Interviewer: The starting design is a 71-residue helical minibinder against a glutaredoxin from a flowering plant.

Target: MGSMQSSQKSKEEMETAMNKAKEIAASSPVFVFSKTYCGYCNRVKDLLKQLGAAHKVIELDTESDGGEIQAALAEWTGQRTVPNVFIGGKHIGGCDSVLEKHRTGQLVPLLNDAGAIPLST

Starting binder: QSELERRVRRLFRNDEAFFRMFERAERKGKSVDEAAEEEGEEHAGVAGSEEEARVVREIFAEKKRRYLERQ

Computed backbone of the complex, before any changes:
Amino acid sequence: MGSMQSSQKSKEEMETAMNKAKEIAASSPVFVFSKTYCGYCNRVKDLLKQLGAAHKVIELDTESDGGEIQAALAEWTGQRTVPNVFIGGKHIGGCDSVLEKHRTGQLVPLLNDAGAIPLST
Amino acid sequence: QSELERRVRRLFRNDEAFFRMFERAERKGKSVDEAAEEEGEEHAGVAGSEEEARVVREIFAEKKRRYLERQ
């Protein structure tokens, strides 16, 4: 009974972090899990800004539960690294994935489909 | 220095962000050496080439050195 409660608590902590990560990822047309000192995160943020794409960022290195969220992202998506990018609630990948999609003309349509780029008149 | 090195160094130019990361590591009882090594290897692992990975590692070592010199 007691030993099962200890094992259950660890599973509940991961489940809580995974639910939080999923909620965060879905909270904006684009969401970037980031660290403040990460140059590859900055490259992604700069591109999104240049494209006029609405996006939100969480800086995992400043969050008290940032390590838990990062571990949950790895479990959920298979990607531990930052930047960890979501568009329209869907996992896109890291810096290389985002830049590849941009180079091949796929990124702007994804951003539009997610409602991240305001319609121009 | 190469155009690659200039681009990578520009991406990682924010010294104050690195210094805050080292301060947080110290508050958690982790050495600055450990923090620089762990985060440097994580970021080098997603570099686009071995040359880029080496530059990333050099950047983290340089930021560590600058931080320690402020002490």

How does it sit?

Designer: It gathers around the target's Tyr37, Cys38, Gly39 and Tyr40. The binder's Ala17, Phe18, Met21, Glu39, His43 and Phe60 surround Tyr37, while its Leu11, Phe12, Val46, Glu52 and Val56 meet Tyr40. Binder Arg24 pairs with target Asp61. Every structure and outcome here comes from computation, with nothing measured in an assay.

Interviewer: The first trial is p.Ala17Ile, in helix 2, where alanine rests against the target's Thr36 and Tyr37. What happens?

Designer: The variant is predicted to bind worse. Isoleucine touches the same residues, so its branched bulk may crowd the spot without reaching anything new.

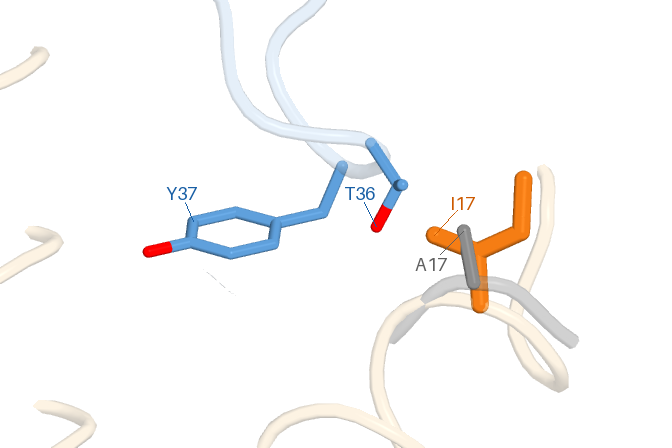
The p.Ala17Ile substitution beside Thr36 and Tyr37, with the old side chain gray, the new one orange and target residues blue. Dashes in these pictures mark polar contacts in a single prediction; the text follows the consensus of the predictions, so the two can differ.

Interviewer: What about p.Phe12Trp with p.Glu39Tyr? In helix 1, Phe12 covers the target's Cys38, Gly39 and Tyr40. In helix 3, Glu39 forms a salt bridge with target Lys35 and both contacts and hydrogen-bonds to Tyr37.

Designer: Predicted affinity increases, and this becomes the incumbent. Trp12 keeps the old contacts and adds Tyr37, which Tyr39 only grazes. Binder His43 gains a hydrogen bond to Tyr37, while binder Glu42 loses one to target Gln70. The broader indole ring plausibly covers the patch more fully, though neither substitution is tested alone.

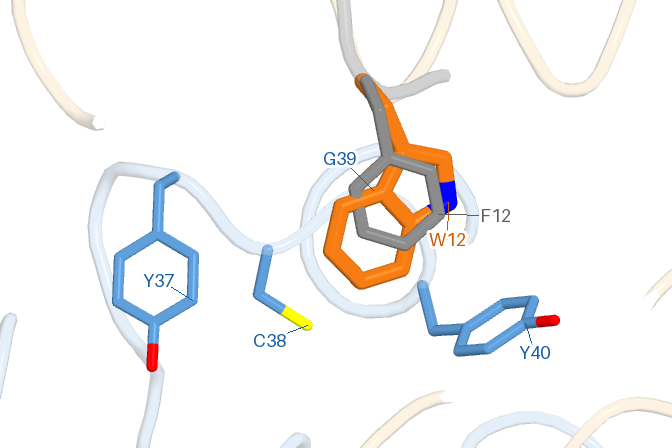
The p.Phe12Trp substitution with target Tyr37, Cys38, Gly39 and Tyr40.

Interviewer: Next, p.Ala17Arg comes with p.Glu52Asp. Ala17 still meets Thr36 and Tyr37. Glu52, in helix 4, lies against target Tyr40, hydrogen-bonds to it and now pairs with target Arg43.

Designer: Predicted affinity decreases sharply, and no reliable pose emerges. Arginine may be too large for its site, aspartate too short to reach its partners, or both.

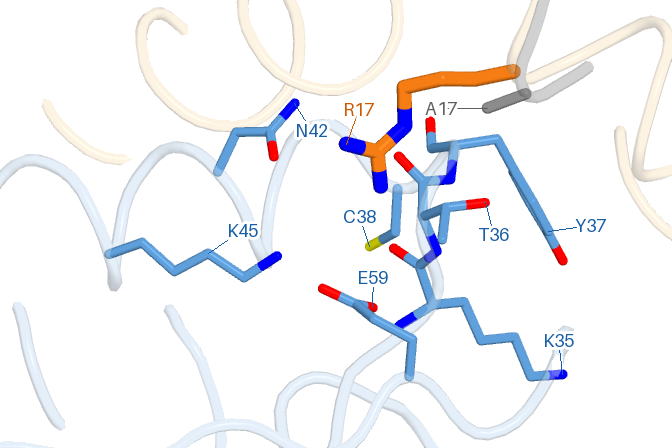
The p.Ala17Arg substitution laid onto the earlier pose, near target residues including Thr36, Tyr37 and Glu59.

Interviewer: And p.Glu52Ala alone, at that same contact with Tyr40 and Arg43?

Designer: It is predicted to bind far worse, with its placement uncertain. Alanine can form neither the side-chain hydrogen bond nor the salt bridge, which suggests that glutamate helps anchor this incumbent.

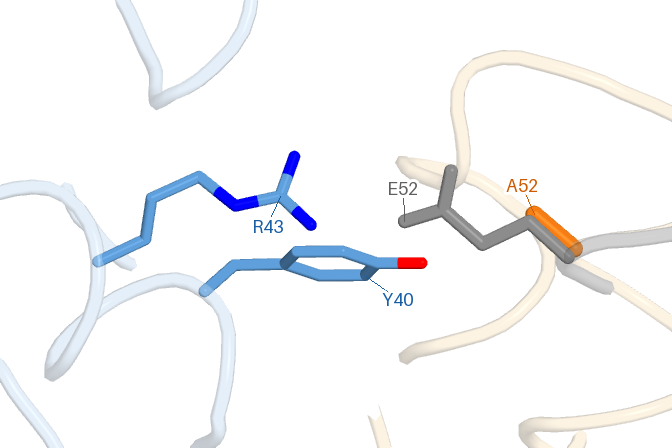
The p.Glu52Ala substitution laid onto the earlier pose, beside target Tyr40 and Arg43.

Interviewer: Take p.Asn14Met with p.Val46Ile. Asn14, in a loop, brushes target Thr36, and Val46, in helix 3, sits against target Tyr40 and Thr81.

Designer: This pair brings a large decrease in predicted affinity and no trustworthy pose. Asparagine often supports tight turns, and isoleucine adds rigid bulk near the backbone, so either change might be responsible.

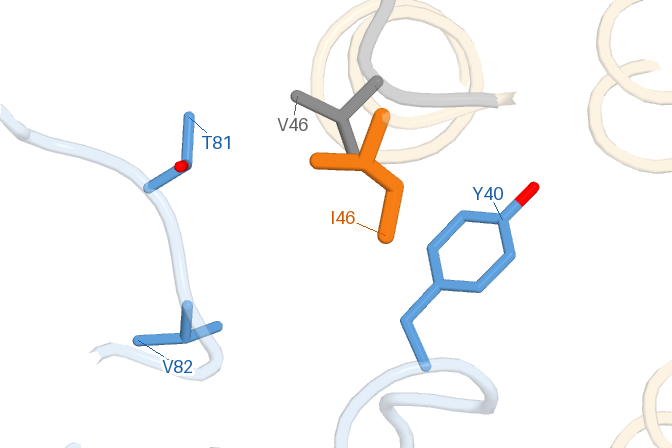
The p.Val46Ile substitution laid onto the earlier pose, with target Tyr40, Thr81 and Val82.

Interviewer: How does p.Phe60Met fare? That helix 4 ring touches target Tyr37.

Designer: The design is predicted to bind much worse and has no dependable position on the target. A flexible methionine probably cannot replace the flat, firm surface that phenylalanine offers the tyrosine.

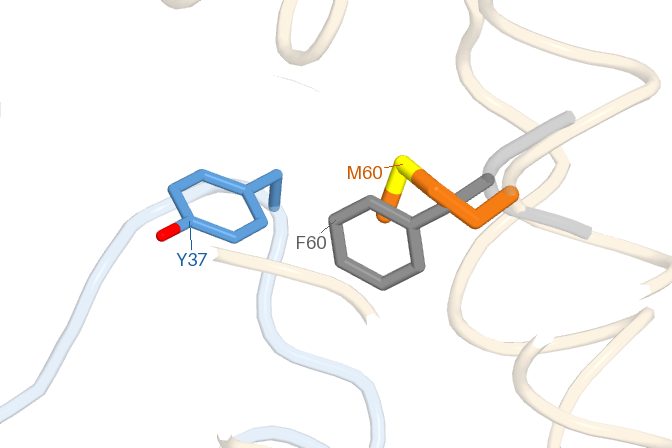
The p.Phe60Met substitution laid onto the earlier pose, next to target Tyr37.

Interviewer: Now p.Val46Met with p.Val55Ile. Val46 contacts Tyr40 and Thr81, while Val55, in helix 4, has no lasting contact with the target.

Designer: Together they are predicted to bind better, and both enter the incumbent. Met46 keeps the same partners, Ile55 stays off the target, and His43 loses its hydrogen bond to Tyr37. The contacts don't explain the gain. Unbranched methionine may fit more easily, or isoleucine may improve the binder's own packing.

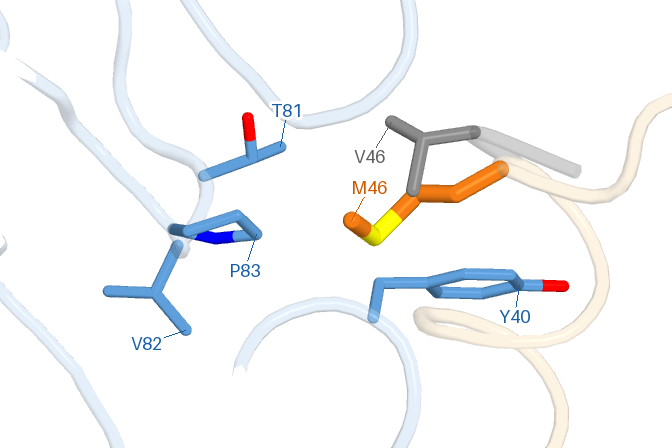
The p.Val46Met substitution with target Tyr40, Thr81, Val82 and Pro83.

Interviewer: What follows from p.Trp12Leu and p.Tyr39Leu? Trp12 spans the target from Tyr37 to Tyr40, and the binder's Tyr39 just skims Tyr37.

Designer: Predicted affinity decreases steeply, leaving no credible pose. Losing the broad indole is the likelier cause, given its wider contact, but Tyr39 could matter too.

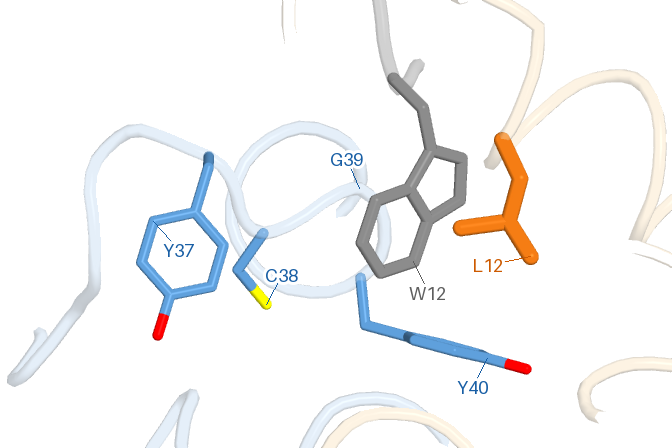
The p.Trp12Leu substitution with target Tyr37, Cys38, Gly39 and Tyr40.

Interviewer: Then there is p.Met21Asp, in helix 2, where methionine leans on target Tyr37.

Designer: That variant is predicted to bind far worse, and its pose is unresolved. A short, charged side chain likely gives up nonpolar contact with the ring, and it may also be repelled by the target's nearby Asp61.

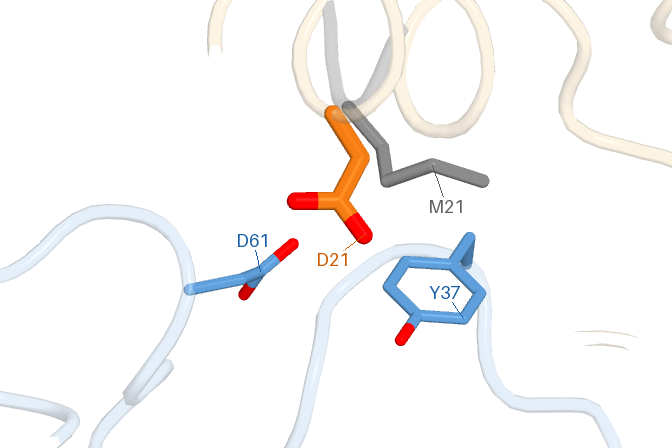
The p.Met21Asp substitution laid onto the earlier pose, with target Tyr37 and Asp61.

Interviewer: Consider p.Arg24Leu with p.Phe60Glu. Arg24, in helix 2, lies along target Asp61, with a salt bridge and a hydrogen bond to its backbone. Phe60 meets Tyr37.

Designer: Predicted affinity decreases. Neither new residue holds a steady target contact. Trp12 loses Tyr37 and Cys38, and His43 also comes off Tyr37. The binder's Tyr39 settles against Tyr37 and its Arg13 reaches target Asn42 and Asp46, but these gains apparently fail to compensate.

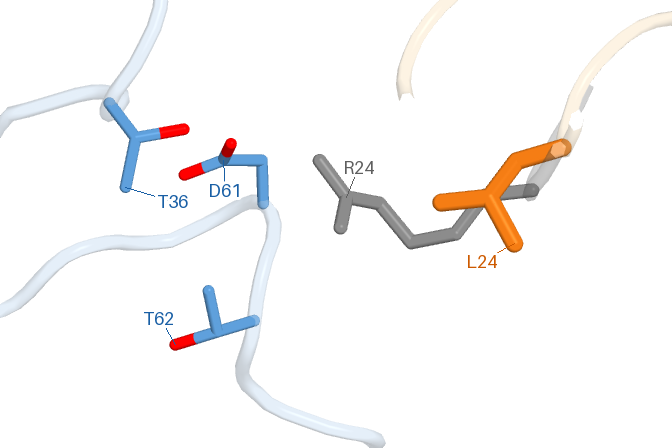
The p.Arg24Leu substitution with target Thr36, Asp61 and Thr62.

Interviewer: What of p.Met21Gln with p.Arg24Met, the residues facing Tyr37 and Asp61 respectively?

Designer: The pair is predicted to bind much worse. Gln21 still touches Tyr37 and now contacts and hydrogen-bonds to Asp61, which Met24 hardly reaches. A neutral hydrogen bond may be a poor exchange for the salt bridge, and glutamine also makes Tyr37's surroundings more polar.

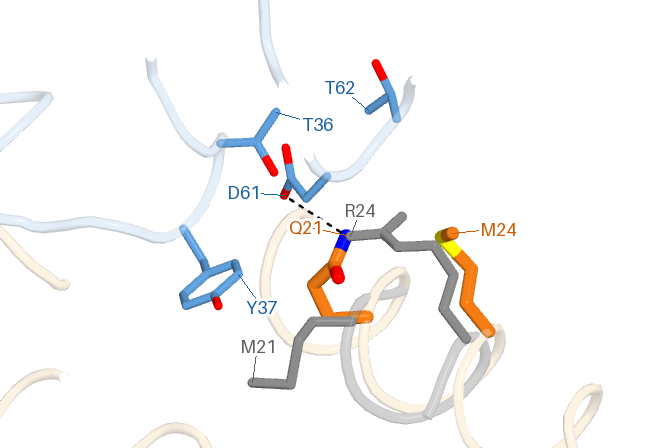
The p.Met21Gln and p.Arg24Met substitutions with target Thr36, Tyr37, Asp61 and Thr62.

Interviewer: And p.Phe18Leu, another helix 2 residue against Tyr37?

Designer: Here predicted affinity decreases greatly. Leucine still touches Tyr37, but the binder shifts. Its Leu11 comes away from Asn42, His43 leaves Cys38, and Arg24 loses its hydrogen bond to the Asp61 backbone. The phenyl ring seems to help set the position of the whole interface.

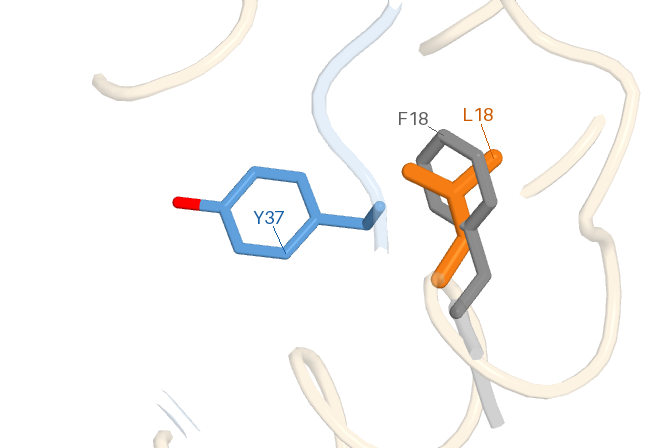
The p.Phe18Leu substitution beside target Tyr37.

Interviewer: Another trial combines p.Leu11Phe and p.Phe18Arg. Leu11, in helix 1, touches target Gly39, Asn42 and Arg43, with a backbone hydrogen bond to Asn42. Phe18 sits against Tyr37.

Designer: It is predicted to bind far worse, with no convincing pose. Phenylalanine may crowd the target's helix, while arginine puts a charge in a nonpolar cluster. Their effects can't be separated.

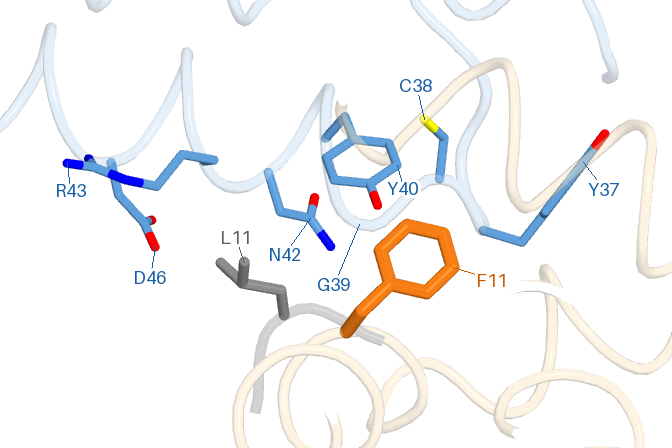
The p.Leu11Phe substitution laid onto the earlier pose, near target residues including Gly39, Asn42 and Arg43.

Interviewer: Suppose p.Trp12Leu is paired with p.Met21Tyr. Trp12 covers Tyr37 through Tyr40, and Met21 flanks Tyr37.

Designer: There is a large decrease in predicted affinity, and the placement is unreliable. Both variants carrying Leu12 behave this way, which points toward the lost indole without isolating it. Tyrosine may also be too bulky at 21.

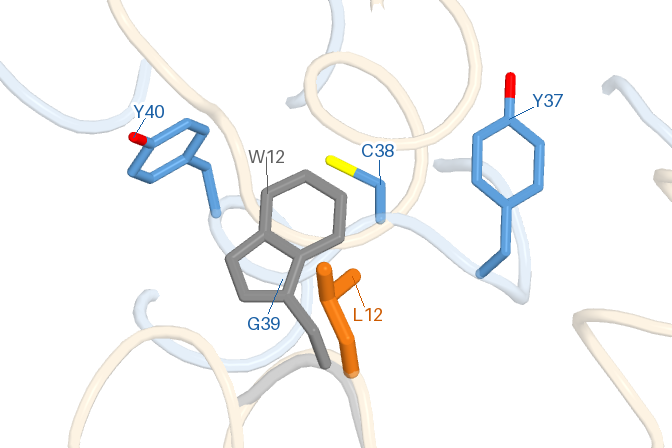
The p.Trp12Leu substitution laid onto the earlier pose, with target Tyr37, Cys38, Gly39 and Tyr40.

Interviewer: What does p.Leu11Ala do, given leucine's contacts with Gly39, Asn42 and Arg43?

Designer: It is predicted to bind better and becomes the incumbent. Ala11 keeps the Gly39 contact and the backbone hydrogen bond to Asn42. Binder Arg13 gains a salt bridge with target Asp46, and binder His43 and Ala47 form backbone hydrogen bonds to Tyr40. Meanwhile His43 leaves Cys38, and Glu52 leaves Tyr40 but keeps Arg43. The smaller side chain probably lets the binder reseat against the target's helix.

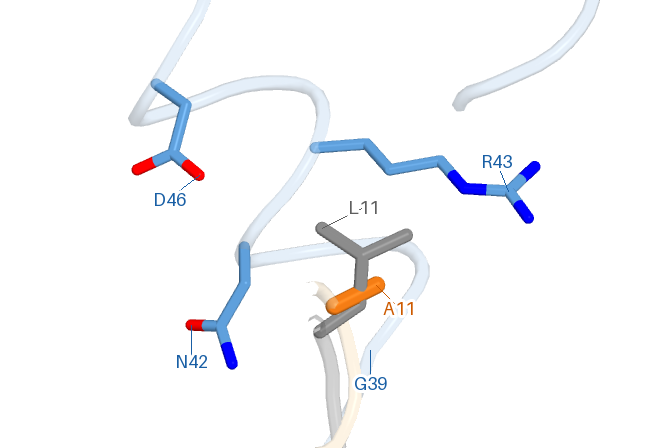
The p.Leu11Ala substitution with target Gly39, Asn42, Arg43 and Asp46.

Interviewer: How about p.Arg13Tyr with p.Val56Thr? Arg13, in helix 1, pairs with Asp46, and Val56, in helix 4, lightly touches Tyr40.

Designer: Predicted affinity decreases markedly. Neither replacement keeps a steady target contact, and the pose moves. Ala11 trades its hydrogen bond to Asn42 for one to the Gly39 backbone, Trp12 loses Gly39, and Ala17 loses Thr36, although Glu42 picks up Lys35 and Gln70. The missing salt bridge is a plausible cause, but polar threonine could also disturb the binder's packing.

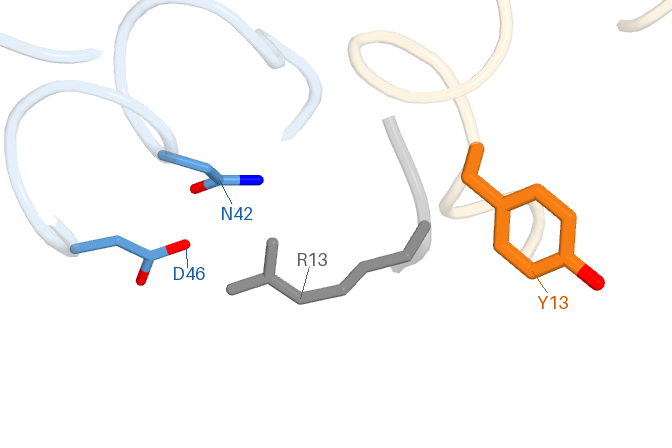
The p.Arg13Tyr substitution with target Asn42 and Asp46.

Interviewer: And p.Arg13Lys with p.Met21Phe, at the contacts with Asp46 and Tyr37?

Designer: This variant is predicted to bind far worse, without a well-defined pose. Lysine keeps the charge but lacks arginine's reach and forked hydrogen-bonding group, and phenylalanine may crowd Tyr37. Either could account for it.

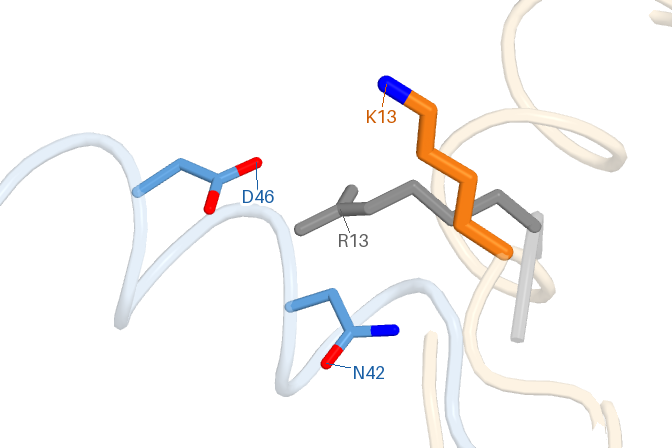
The p.Arg13Lys substitution laid onto the earlier pose, with target Asn42 and Asp46.

Interviewer: Which design comes out best overall?

Designer: The one carrying p.Leu11Ala, p.Phe12Trp, p.Glu39Tyr, p.Val46Met and p.Val55Ile. It is predicted to bind far better than the start, and its interface is modelled with confidence.

Final binder: QSELERRVRRAWRNDEAFFRMFERAERKGKSVDEAAEEYGEEHAGMAGSEEEARIVREIFAEKKRRYLERQ

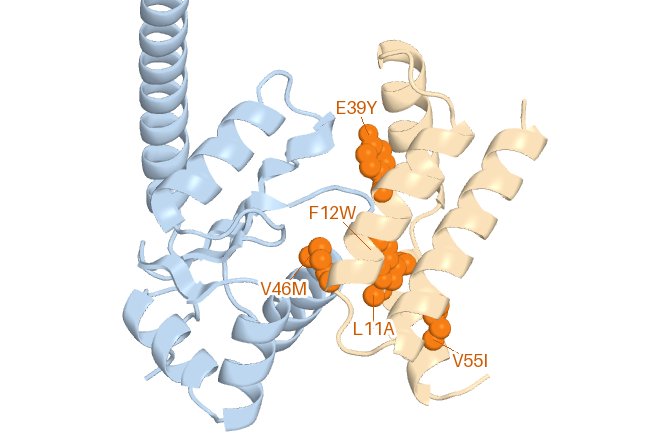
The whole final complex, with the target pale blue, the binder pale orange and side chains that differ from the start as orange spheres.

Interviewer: So what does this target want from a binder?

Designer: The predictions favor a close, largely nonpolar enclosure for its Tyr37: aromatic rings at binder positions 18 and 60, flexible methionine at 21 and small alanine at 17. They favor alanine at 11, against target Gly39, and a broad tryptophan at 12, across Tyr37 to Tyr40. The binder's His43, Met46 and Ala47 hold Tyr40, although Trp12 and Met46 each arrive with a second substitution that may share the credit.

Around that core, they favor long charged side chains: binder Arg13 for target Asp46, Arg24 for Asp61, and Glu52 for Arg43. The changes to avoid are added bulk at 11 or 17, loss of the rings at 12, 18 or 60, acidic residues at 21 or 60 beside Tyr37, and removal of those salt bridges, though several of these warnings rest on paired substitutions.